Substitutions in a minibinder against Gem-associated protein 6

The target was Gem (nuclear organelle) associated protein 6 from Saprolegniaceae, possibly a single domain of it.

Target sequence: MAAHAVYVAHADLVGAAVVLRQTNMSFLRGALFSLDPENGVAVLLTLDDEATAVQSRAVMGHAIAAIEEDADGGVDIAALRAWVDARGQSKRFELHEAALPALQAFLTSRCIETTMGAENQLLVFGGAATISPPYDAYAISCQNDFVAQRLKGLLHEWEATT

Starting minibinder: GSIRTFEFEDPDLFPGIPFIIEFGEDEEDYDELIAEVAEVWVDDLLMPNKSEEEREEFREELAELMSEALEEFLNQ

Computed backbone of the complex, before any changes:
């Protein structure tokens, strides 16, 4: 699966307990700490029972068959987030969890109207372009290269001001 | 497909924290694999609040260490 397709399909699960199915039909459980938009690497974190050690598991994009939310997962997301925050690794989580209202305000300030489409897609330019969770430059879908480049430039500008 | 599991630990850099990589057996470019994983670990997990220059130095160091350990793993 191409790295961009993995990112767009699963980026909304970053920060959640997940079950990751590998291409050999095995399953991994953990918190999806990050999912890289360029190379498709997923990082899963788990804590031991006493929350004193963290195992970091990088799953290469070509080894991923599916990622699904683990609603009954035994992973303590609050403890993992506290552990990560203590080590200063929370920037990507903050972007995924709080970006949408700030992004819409930024685009409105540039006179670009947005509406919400299916699956939390942000529709831009009357639907000619969409921005999917986590609403960064890598999550743009648009057939027109000039429009896509304009929108990427705007997202990079927004990231620089936030 | 077949999946290989490589475990790497550096007690000086990250004592008690094993780094585990899951990759397909048909992987052809281990240098690229190492570079991609080192980038994600350094940028997202280990040094998100450091300068790009500091991250680049650590990415190179981590990649070199992982490359040595991976070579030993592959030659078993």
């Amino acid at each position: 699966m191409a790295a961009h397709a993995v990112y767009v399909a699963h980026a909304d699960l970053v920060g959640a307990a997940v079950v990751l199915r590998q291409t050999n039909m095995s399953f991994l459980r953990g918190a999806l700490f990050s999912l890289d938009p360029e190379n498709g690497v997923a990082v899963l974190l788990t804590l031991d029972d006493e929350a004193t050690a963290v195992q970091s598991r990088a799953v290469m994009g070509h080894a991923i068959a599916a990622i699904e939310e683990d609603a009954d997962g035994g992973v303590d997301i609050a403890a993992l987030r506290a552990w990560v925050d203590a080590r200063g690794q929370s920037k990507r989580f903050e972007l995924h969890e709080a970006a949408l209202p700030a992004l819409q305000a930024f685009l409105t300030s540039r006179c670009i109207e947005t509406t919400m489409g299916a699956e939390n897609q942000l529709l831009v330019f009357g639907g000619a372009a969409t921005i999917s969770p986590p609403y960064d430059a890598y999550a743009i879908s648009c057939q027109n290269d000039f429009v896509a480049q304009r929108l990427k430039g705007l997202l990079h500008e927004w990231e620089a001001t936030t | 497909g077949s999946i290989r599991t490589f475990e790497f630990e550096d007690p000086d850099l990250f004592p008690g924290i094993p780094f585990i990589i899951e990759f397909g057996e048909d992987e052809e470019d281990y240098d690229e694999l190492i570079a991609e994983v080192a980038e994600v670990w350094v940028d997202d997990l280990l040094m998100p609040n450091k300068s790009e220059e500091e991250r680049e130095e650590f990415r190179e160091e981590l990649a070199e260490l992982m490359s040595e350990a991976l070579e030993e793993f592959l030659n078993q």

All structures and effects on binding described here were computed, not measured, and may be mistaken.

The first variant put leucine in place of the binder's Phe19, tyrosine in place of Glu27 and aspartate in place of Glu36, and its predicted affinity was higher. Tyr27, in a loop, lay against the target's Met60 and His62, where glutamate had only grazed His62, so the ring may have offered useful nonpolar surface. Asp36, in the binder's first helix, still met the target's Asn39, while Leu19 loosened its contact with the target's Ser56. No substitution could be credited alone, and all three entered the parent sequence.

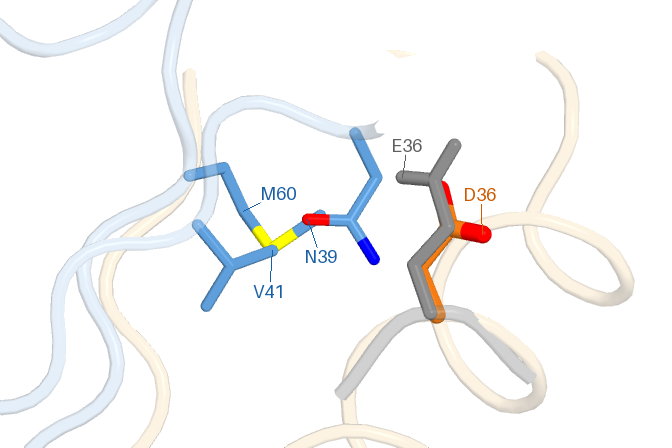
Aspartate in place of Glu36 near the target's Asn39, Val41 and Met60, with the old side chain gray, the new one orange and target residues blue. Here and below, any dashes link polar atoms that lie close in one sampled model; a bond that most other predictions lack is treated as absent in the text.

With aspartate in place of Pro18, serine in place of Ile21 and isoleucine in place of Leu45, predicted binding was much weaker. The model could not place this variant reliably. Ile21, in the binder's second strand, had covered the target's Met60, and Leu45, in the first helix, had rested on the target's Phe33, Leu45 and Trp83. Disturbing both greasy patches may have been too much.

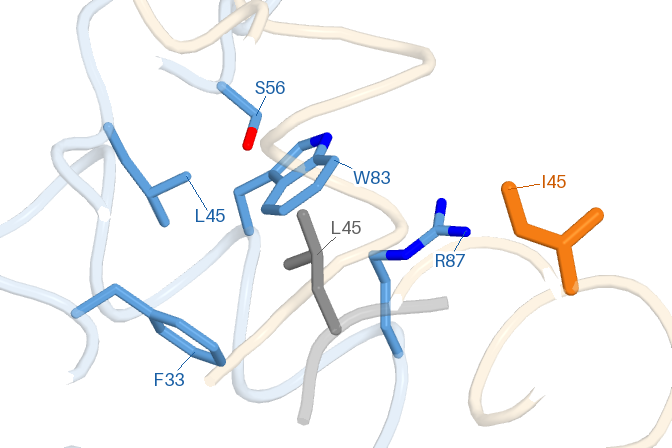
Isoleucine in place of Leu45, laid onto the earlier pose, with the target's Phe33, Leu45 and Trp83.

Alanine in place of Gly1, valine in place of Ile21 and tyrosine in place of Phe23 were together predicted to be harmless. The shorter Val21 gave up the target's Met60 and only brushed Ala58, but Tyr23 kept an aromatic ring on that methionine. Modest trimming seemed tolerable here, and the parent sequence stayed.

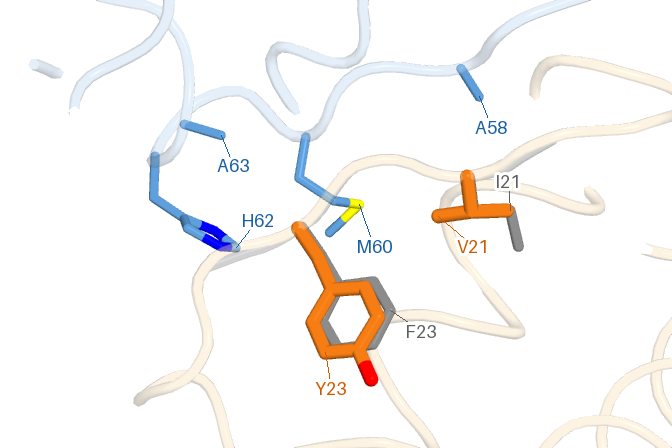
Tyrosine in place of Phe23 and valine in place of Ile21, near the target's Ala58, Met60 and His62.

A variant with tryptophan in place of Tyr27, proline in place of Asp44 and isoleucine in place of Leu45 was far inferior by the score. The binder shifted on the target. Asp44, which in this comparison had met the target's Phe33 and formed a salt bridge with Arg92, gave way to a residue with no lasting contact. Ile45 left its hydrophobic patch, and Trp27 scarcely reached the target's His62. Proline lacks the backbone NH that a helix needs and may have distorted this segment.

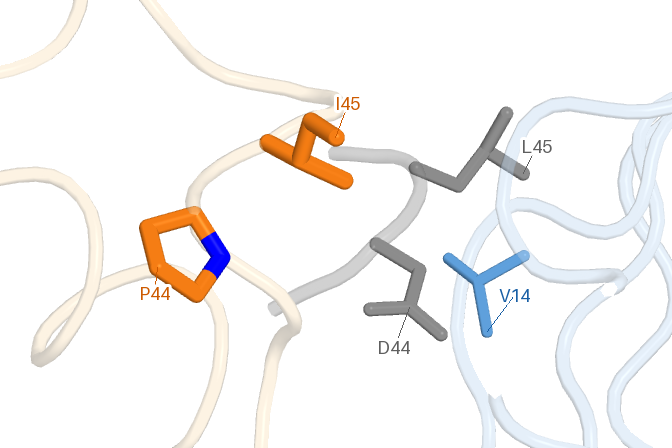
Isoleucine in place of Leu45 and proline in place of Asp44 near the target's Val14, with the old binder laid onto the new pose.

The binder was much less likely to bind, by the model, with tryptophan in place of Ile20, tyrosine in place of Ile21 and leucine in place of Glu22. No dependable complex emerged. In the parent sequence, the backbone of this stretch hydrogen-bonded to the target's Ser56, Ala58 and Met60, pairing strand with strand. Two bulky rings may have obstructed that pairing, and leucine could not reproduce the salt bridge from Glu22 to the target's Arg57.

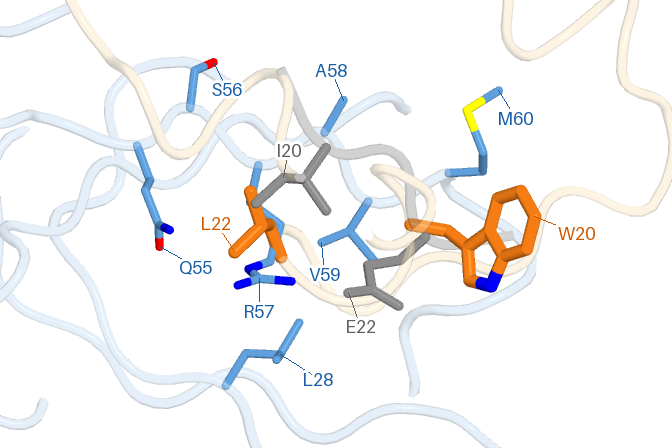
Leucine in place of Glu22 and tryptophan in place of Ile20, laid onto the earlier pose, beside the target's Gln55 to Met60.

Next came alanine in place of Gly1, threonine in place of Ile3 and aspartate in place of Glu22, a combination predicted to be harmful. Ile3, in the first strand, had nestled against the target's Gln22, Asn24 and Ala63, whereas threonine made only a hydrogen bond to Asn24. Asp22 retained the salt bridge to the target's Arg57 but lost Leu28 and the backbone bond to Met60. Keeping the charge apparently did not make up for the lost fit.

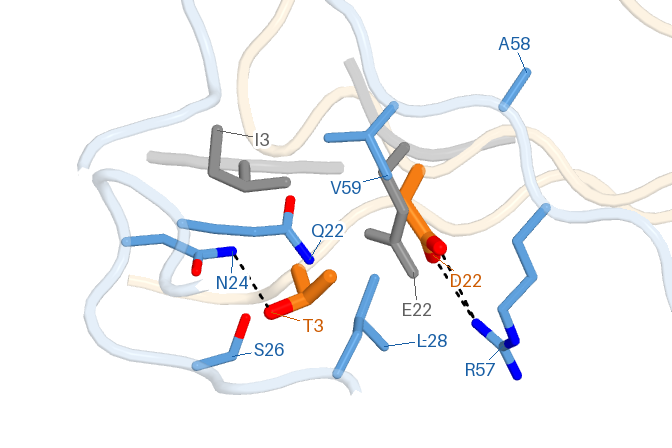
Aspartate in place of Glu22 and threonine in place of Ile3, near the target's Gln22, Asn24, Leu28 and Arg57.

Aspartate in place of Ile3, glutamate in place of Ile21 and tyrosine in place of Phe23 made predicted affinity far lower. The binder's position became uncertain. Since Tyr23 had been tolerated earlier, the acids were the likelier cause. Both replaced isoleucines that lay against the target, and covering a charge without a partner costs it favorable interactions with water.

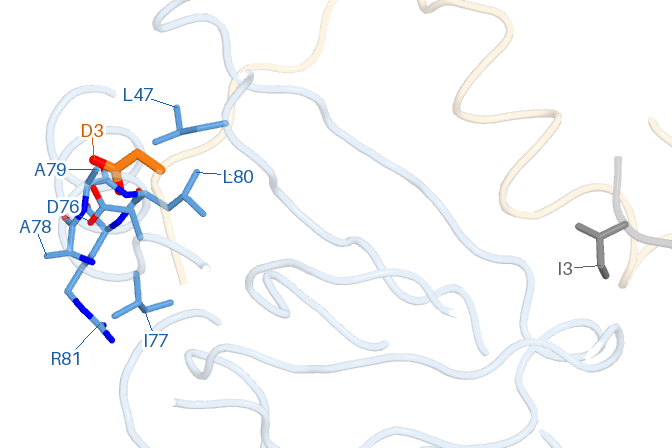
Aspartate in place of Ile3, laid onto the earlier pose, with the target's Leu47 and Asp76 to Arg81.

Predicted binding was weaker with proline in place of Gly24, histidine in place of Glu39 and threonine in place of Val40. Pro24, at the end of the paired strand, touched the target's His62 and Ala63 but lost glycine's backbone hydrogen bond to His62. His39 made only glancing contacts. Thr40 added hydrogen bonds to the target's Asp36 and Asn39, though these may merely have replaced bonds to water.

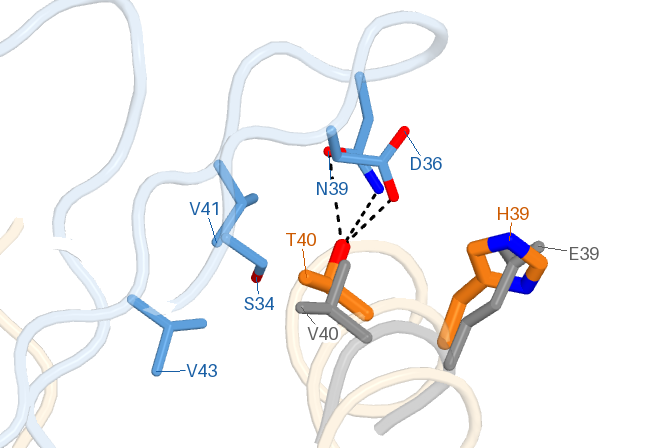
Threonine in place of Val40 and histidine in place of Glu39, near the target's Asp36, Asn39 and Val41.

Methionine in place of Gly1, glutamate in place of Asp36 and alanine in place of Val37 gave a variant inferior by the score. Met1 hardly engaged the target, while Glu36 kept the contact with its Asn39 and reached Met60. Val37 had filled the space over the target's Ala58 and Met60, and alanine only skimmed Ala58, perhaps leaving a gap beneath the helix.

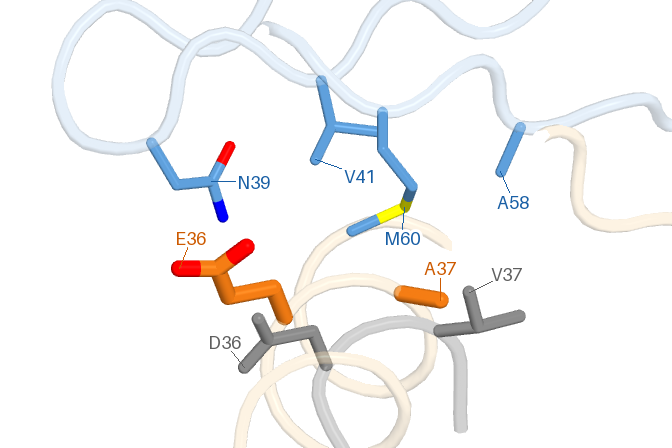
Glutamate in place of Asp36 and alanine in place of Val37, near the target's Asn39, Ala58 and Met60.

Leucine in place of Ile3, threonine in place of Ile20 and alanine in place of Leu45 left the binder less likely to bind, by the model. Leu3 preserved the old contacts. Thr20 maintained the strand pairing but lost the target's Gln55, and Ala45 kept the target's Phe33 while losing its Leu45 and Trp83. Reduced nonpolar coverage was a plausible explanation.

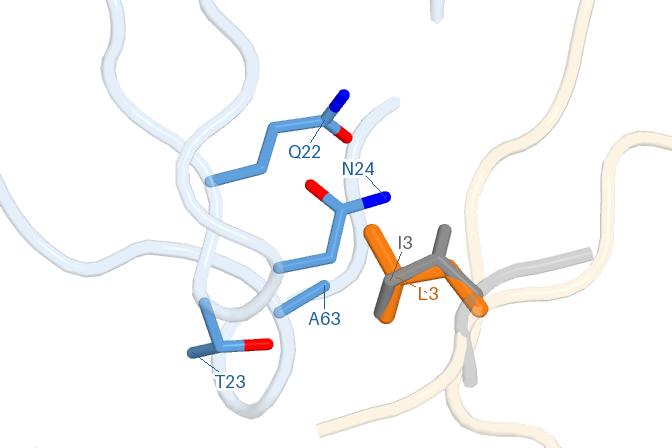
Leucine in place of Ile3 near the target's Gln22, Asn24 and Ala63, with the old binder laid onto the new pose.

Another variant combined glutamate in place of Gly1, threonine in place of Ile20 and methionine in place of Ile21, and predicted affinity was lower. Glu1 stayed peripheral, Thr20 again lost the target's Gln55, and Met21 slipped off its Met60. The backbone bonds of position 20 survived, suggesting that pairing needed support from well-fitted side chains.

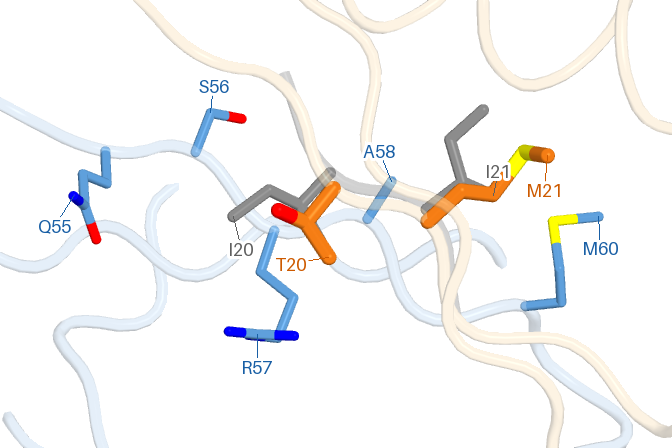
Threonine in place of Ile20 and methionine in place of Ile21, beside the target's Gln55 to Ala58 and Met60.

With lysine in place of Gly1, asparagine in place of Tyr27 and glutamate in place of Asp36, predicted binding was about the same. Asn27 held the target's His62 but not Met60, and Glu36 met its Asn39 as aspartate had. This undid one earlier substitution and removed the ring added by another, casting doubt on whether either was essential. The parent sequence was retained.

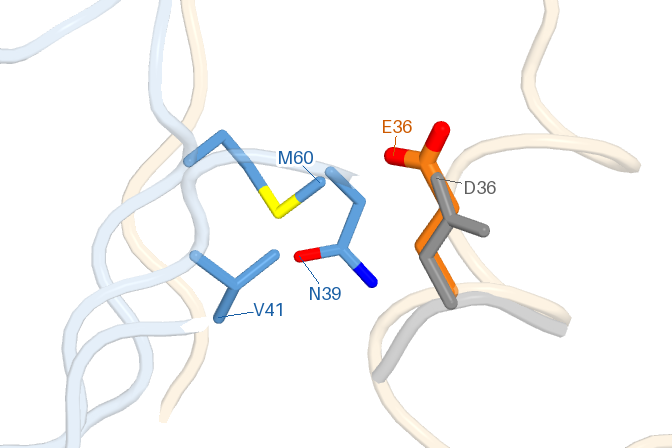
Glutamate in place of Asp36, near the target's Asn39, Val41 and Met60.

Methionine in place of Ile20, arginine in place of Glu22 and glutamine in place of Leu46 were predicted to be very harmful. Arg22 hydrogen-bonded to the target's Gln22 but lost Leu28 and the salt bridge, putting a positive charge near Arg57, where repulsion was likely. Met20 lost the target's Gln55, and the backbone bond from Pro18 to Ser56 changed. A new hydrogen bond from Gln46 to the target's Arg87 did not compensate.

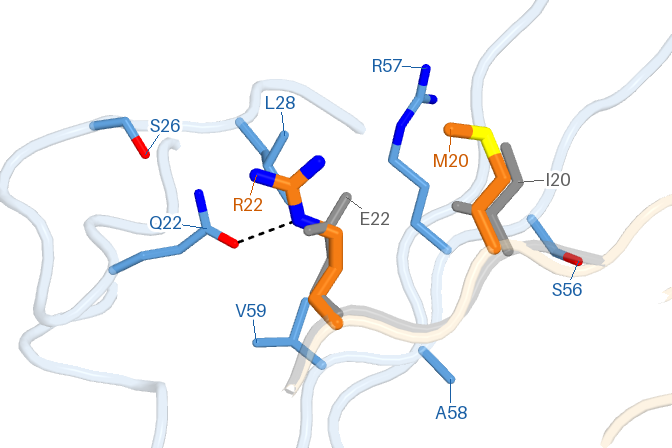
Arginine in place of Glu22 and methionine in place of Ile20, near the target's Gln22, Leu28 and Arg57.

Phenylalanine in place of Glu22, isoleucine in place of Gly24 and valine in place of Leu45 left predicted affinity essentially unchanged, so the parent sequence stood. Although the binder shifted, Phe22 preserved the backbone pairing and lay over the target's Leu28, Arg57 and Val59, perhaps offsetting the lost salt bridge. Ile24 kept the backbone bond to the target's His62 and added contact with it and Ala63. Val45 sat among the target's Phe33, Val43 and Leu45.

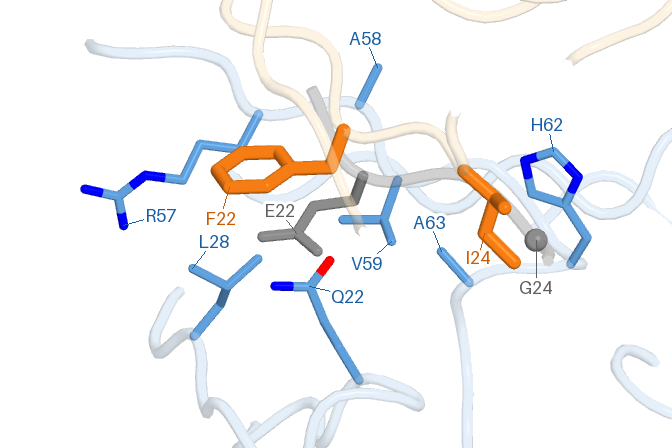
Phenylalanine in place of Glu22 and isoleucine in place of Gly24, near the target's Leu28, Arg57, Val59 and His62.

A variant carrying valine in place of Gly1, tyrosine in place of Asp36 and phenylalanine in place of Leu46 was far inferior by the score. Tyr36 traded the target's Asn39 for its Asp36 and Val41, and the neighboring binder residue Val37 lost the target's Met60. Val1 and Phe46 made only faint contacts. The rings may have crowded the helix, but the contacts did not explain so large a drop.

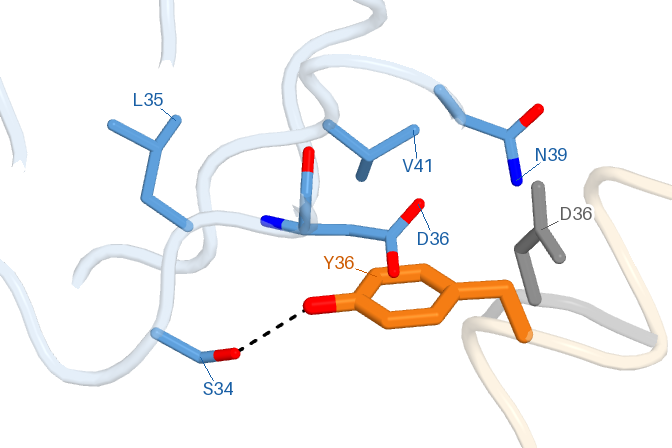
Tyrosine in place of Asp36 near the target's Asp36, Asn39 and Val41, with the old binder laid onto the new pose.

Proline in place of Gly1, phenylalanine in place of Leu33 and aspartate in place of Leu45 made the binder far less likely to bind, by the model. No trustworthy arrangement was found. Aspartate was chemically ill suited to the target's Phe33, Leu45 and Trp83, and a larger ring at position 33 may have crowded the target's Met60, on which leucine had rested.

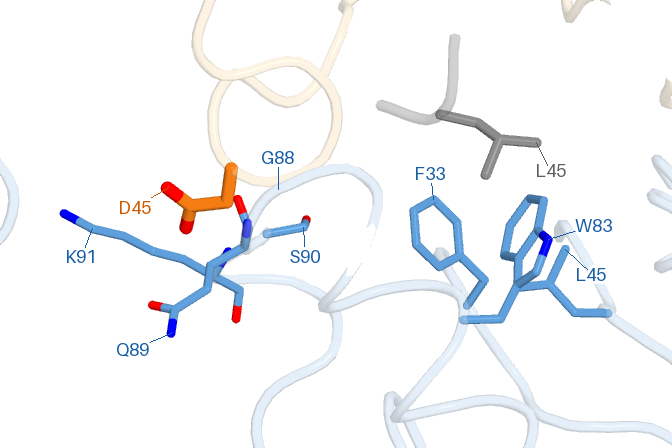
Aspartate in place of Leu45, laid onto the earlier pose, with the target's Phe33, Leu45 and Trp83.

Serine in place of Gly1, glutamate in place of Asp26 and lysine in place of Glu39 were predicted to be helpful. Ser1 remained marginal, and Glu26 stayed clear of the target. Lys39, however, formed a salt bridge with the target's Asp36, where glutamate had only brushed Asn39. A positive charge suited this acidic edge, which includes Glu38, and probably drove the gain despite several lost contacts with the target's Met60. All three substitutions joined the parent sequence.

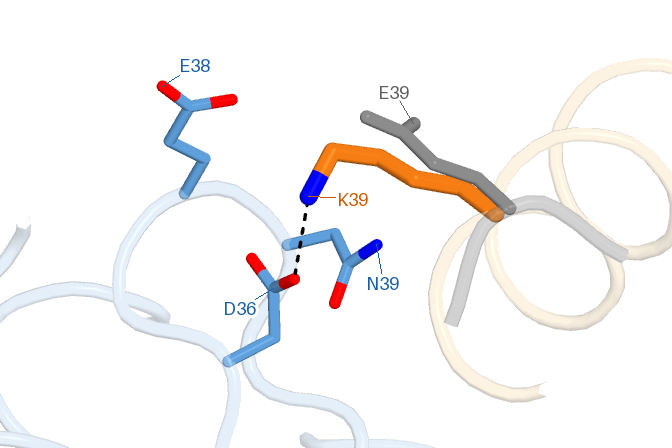
Lysine in place of Glu39, near the target's Asp36, Glu38 and Asn39.

With threonine in place of Pro18, tryptophan in place of Asn49 and alanine in place of Glu53, predicted binding was stronger. Thr18 supplied a backbone NH that proline lacked and extended the strand pairing to the target's Val54, while keeping Ser56 and Gln55. Trp49, in a loop, exchanged a hydrogen bond to the target's Gly88 backbone for a ring lying against Gly88 and Lys91. Position 53, in the second helix, had no lasting target contact before or after. The longer pairing and the ring could each have helped, and all three substitutions were kept.

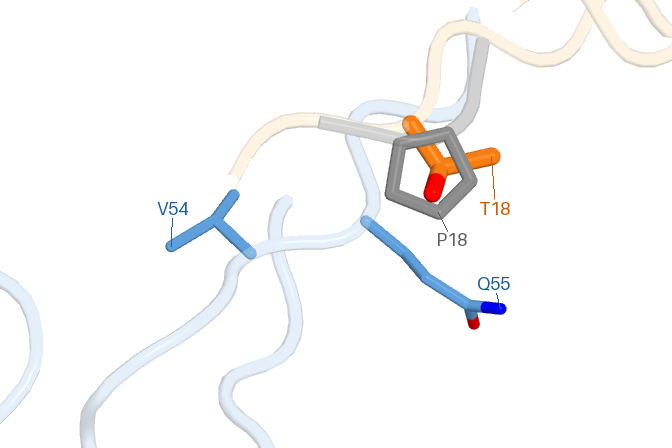
Threonine in place of Pro18, beside the target's Val54 and Gln55.

That variant was the best overall, far superior to the start by the score, and its interface was modelled with confidence.

Final minibinder: SSIRTFEFEDPDLFPGITLIIEFGEEYEDYDELIADVAKVWVDDLLMPWKSEAEREEFREELAELMSEALEEFLNQ

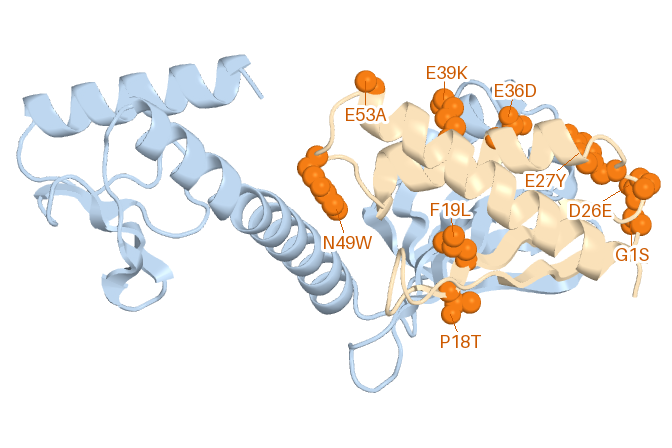
The whole final complex, with the target pale blue, the binder pale orange and side chains that differ from the start as orange spheres.

The predictions favored a binder strand paired with the target's Val54 to Met60, with backbone NH groups available at binder positions 18 and 24. Along it they favored isoleucine at 20, a compact hydrophobic residue at 21 and an aromatic at 23. Position 22 suited glutamate facing the target's Arg57, with phenylalanine tolerated in one combination. Nearby, Ile3 covered the target's Gln22, Asn24 and Ala63.

On the helix, the favored design held Leu33, Val37, Val40 and Trp41 against the surface around the target's Val41, Val43, Ala58 and Met60. Asp44 bonded to the target's Ser34, and Leu45 covered its Phe33 and Leu45. Lysine at 39 complemented the target's Asp36, and tryptophan at 49 reached its Gly88 and Lys91. The predictions argued against charges on hydrophobic patches, a positive residue beside the target's Arg57, proline at 24 or 44, large rings at 20, 21 or 36, and alanine at 37 or 45. Because substitutions always came in groups, each of these preferences remained an inference.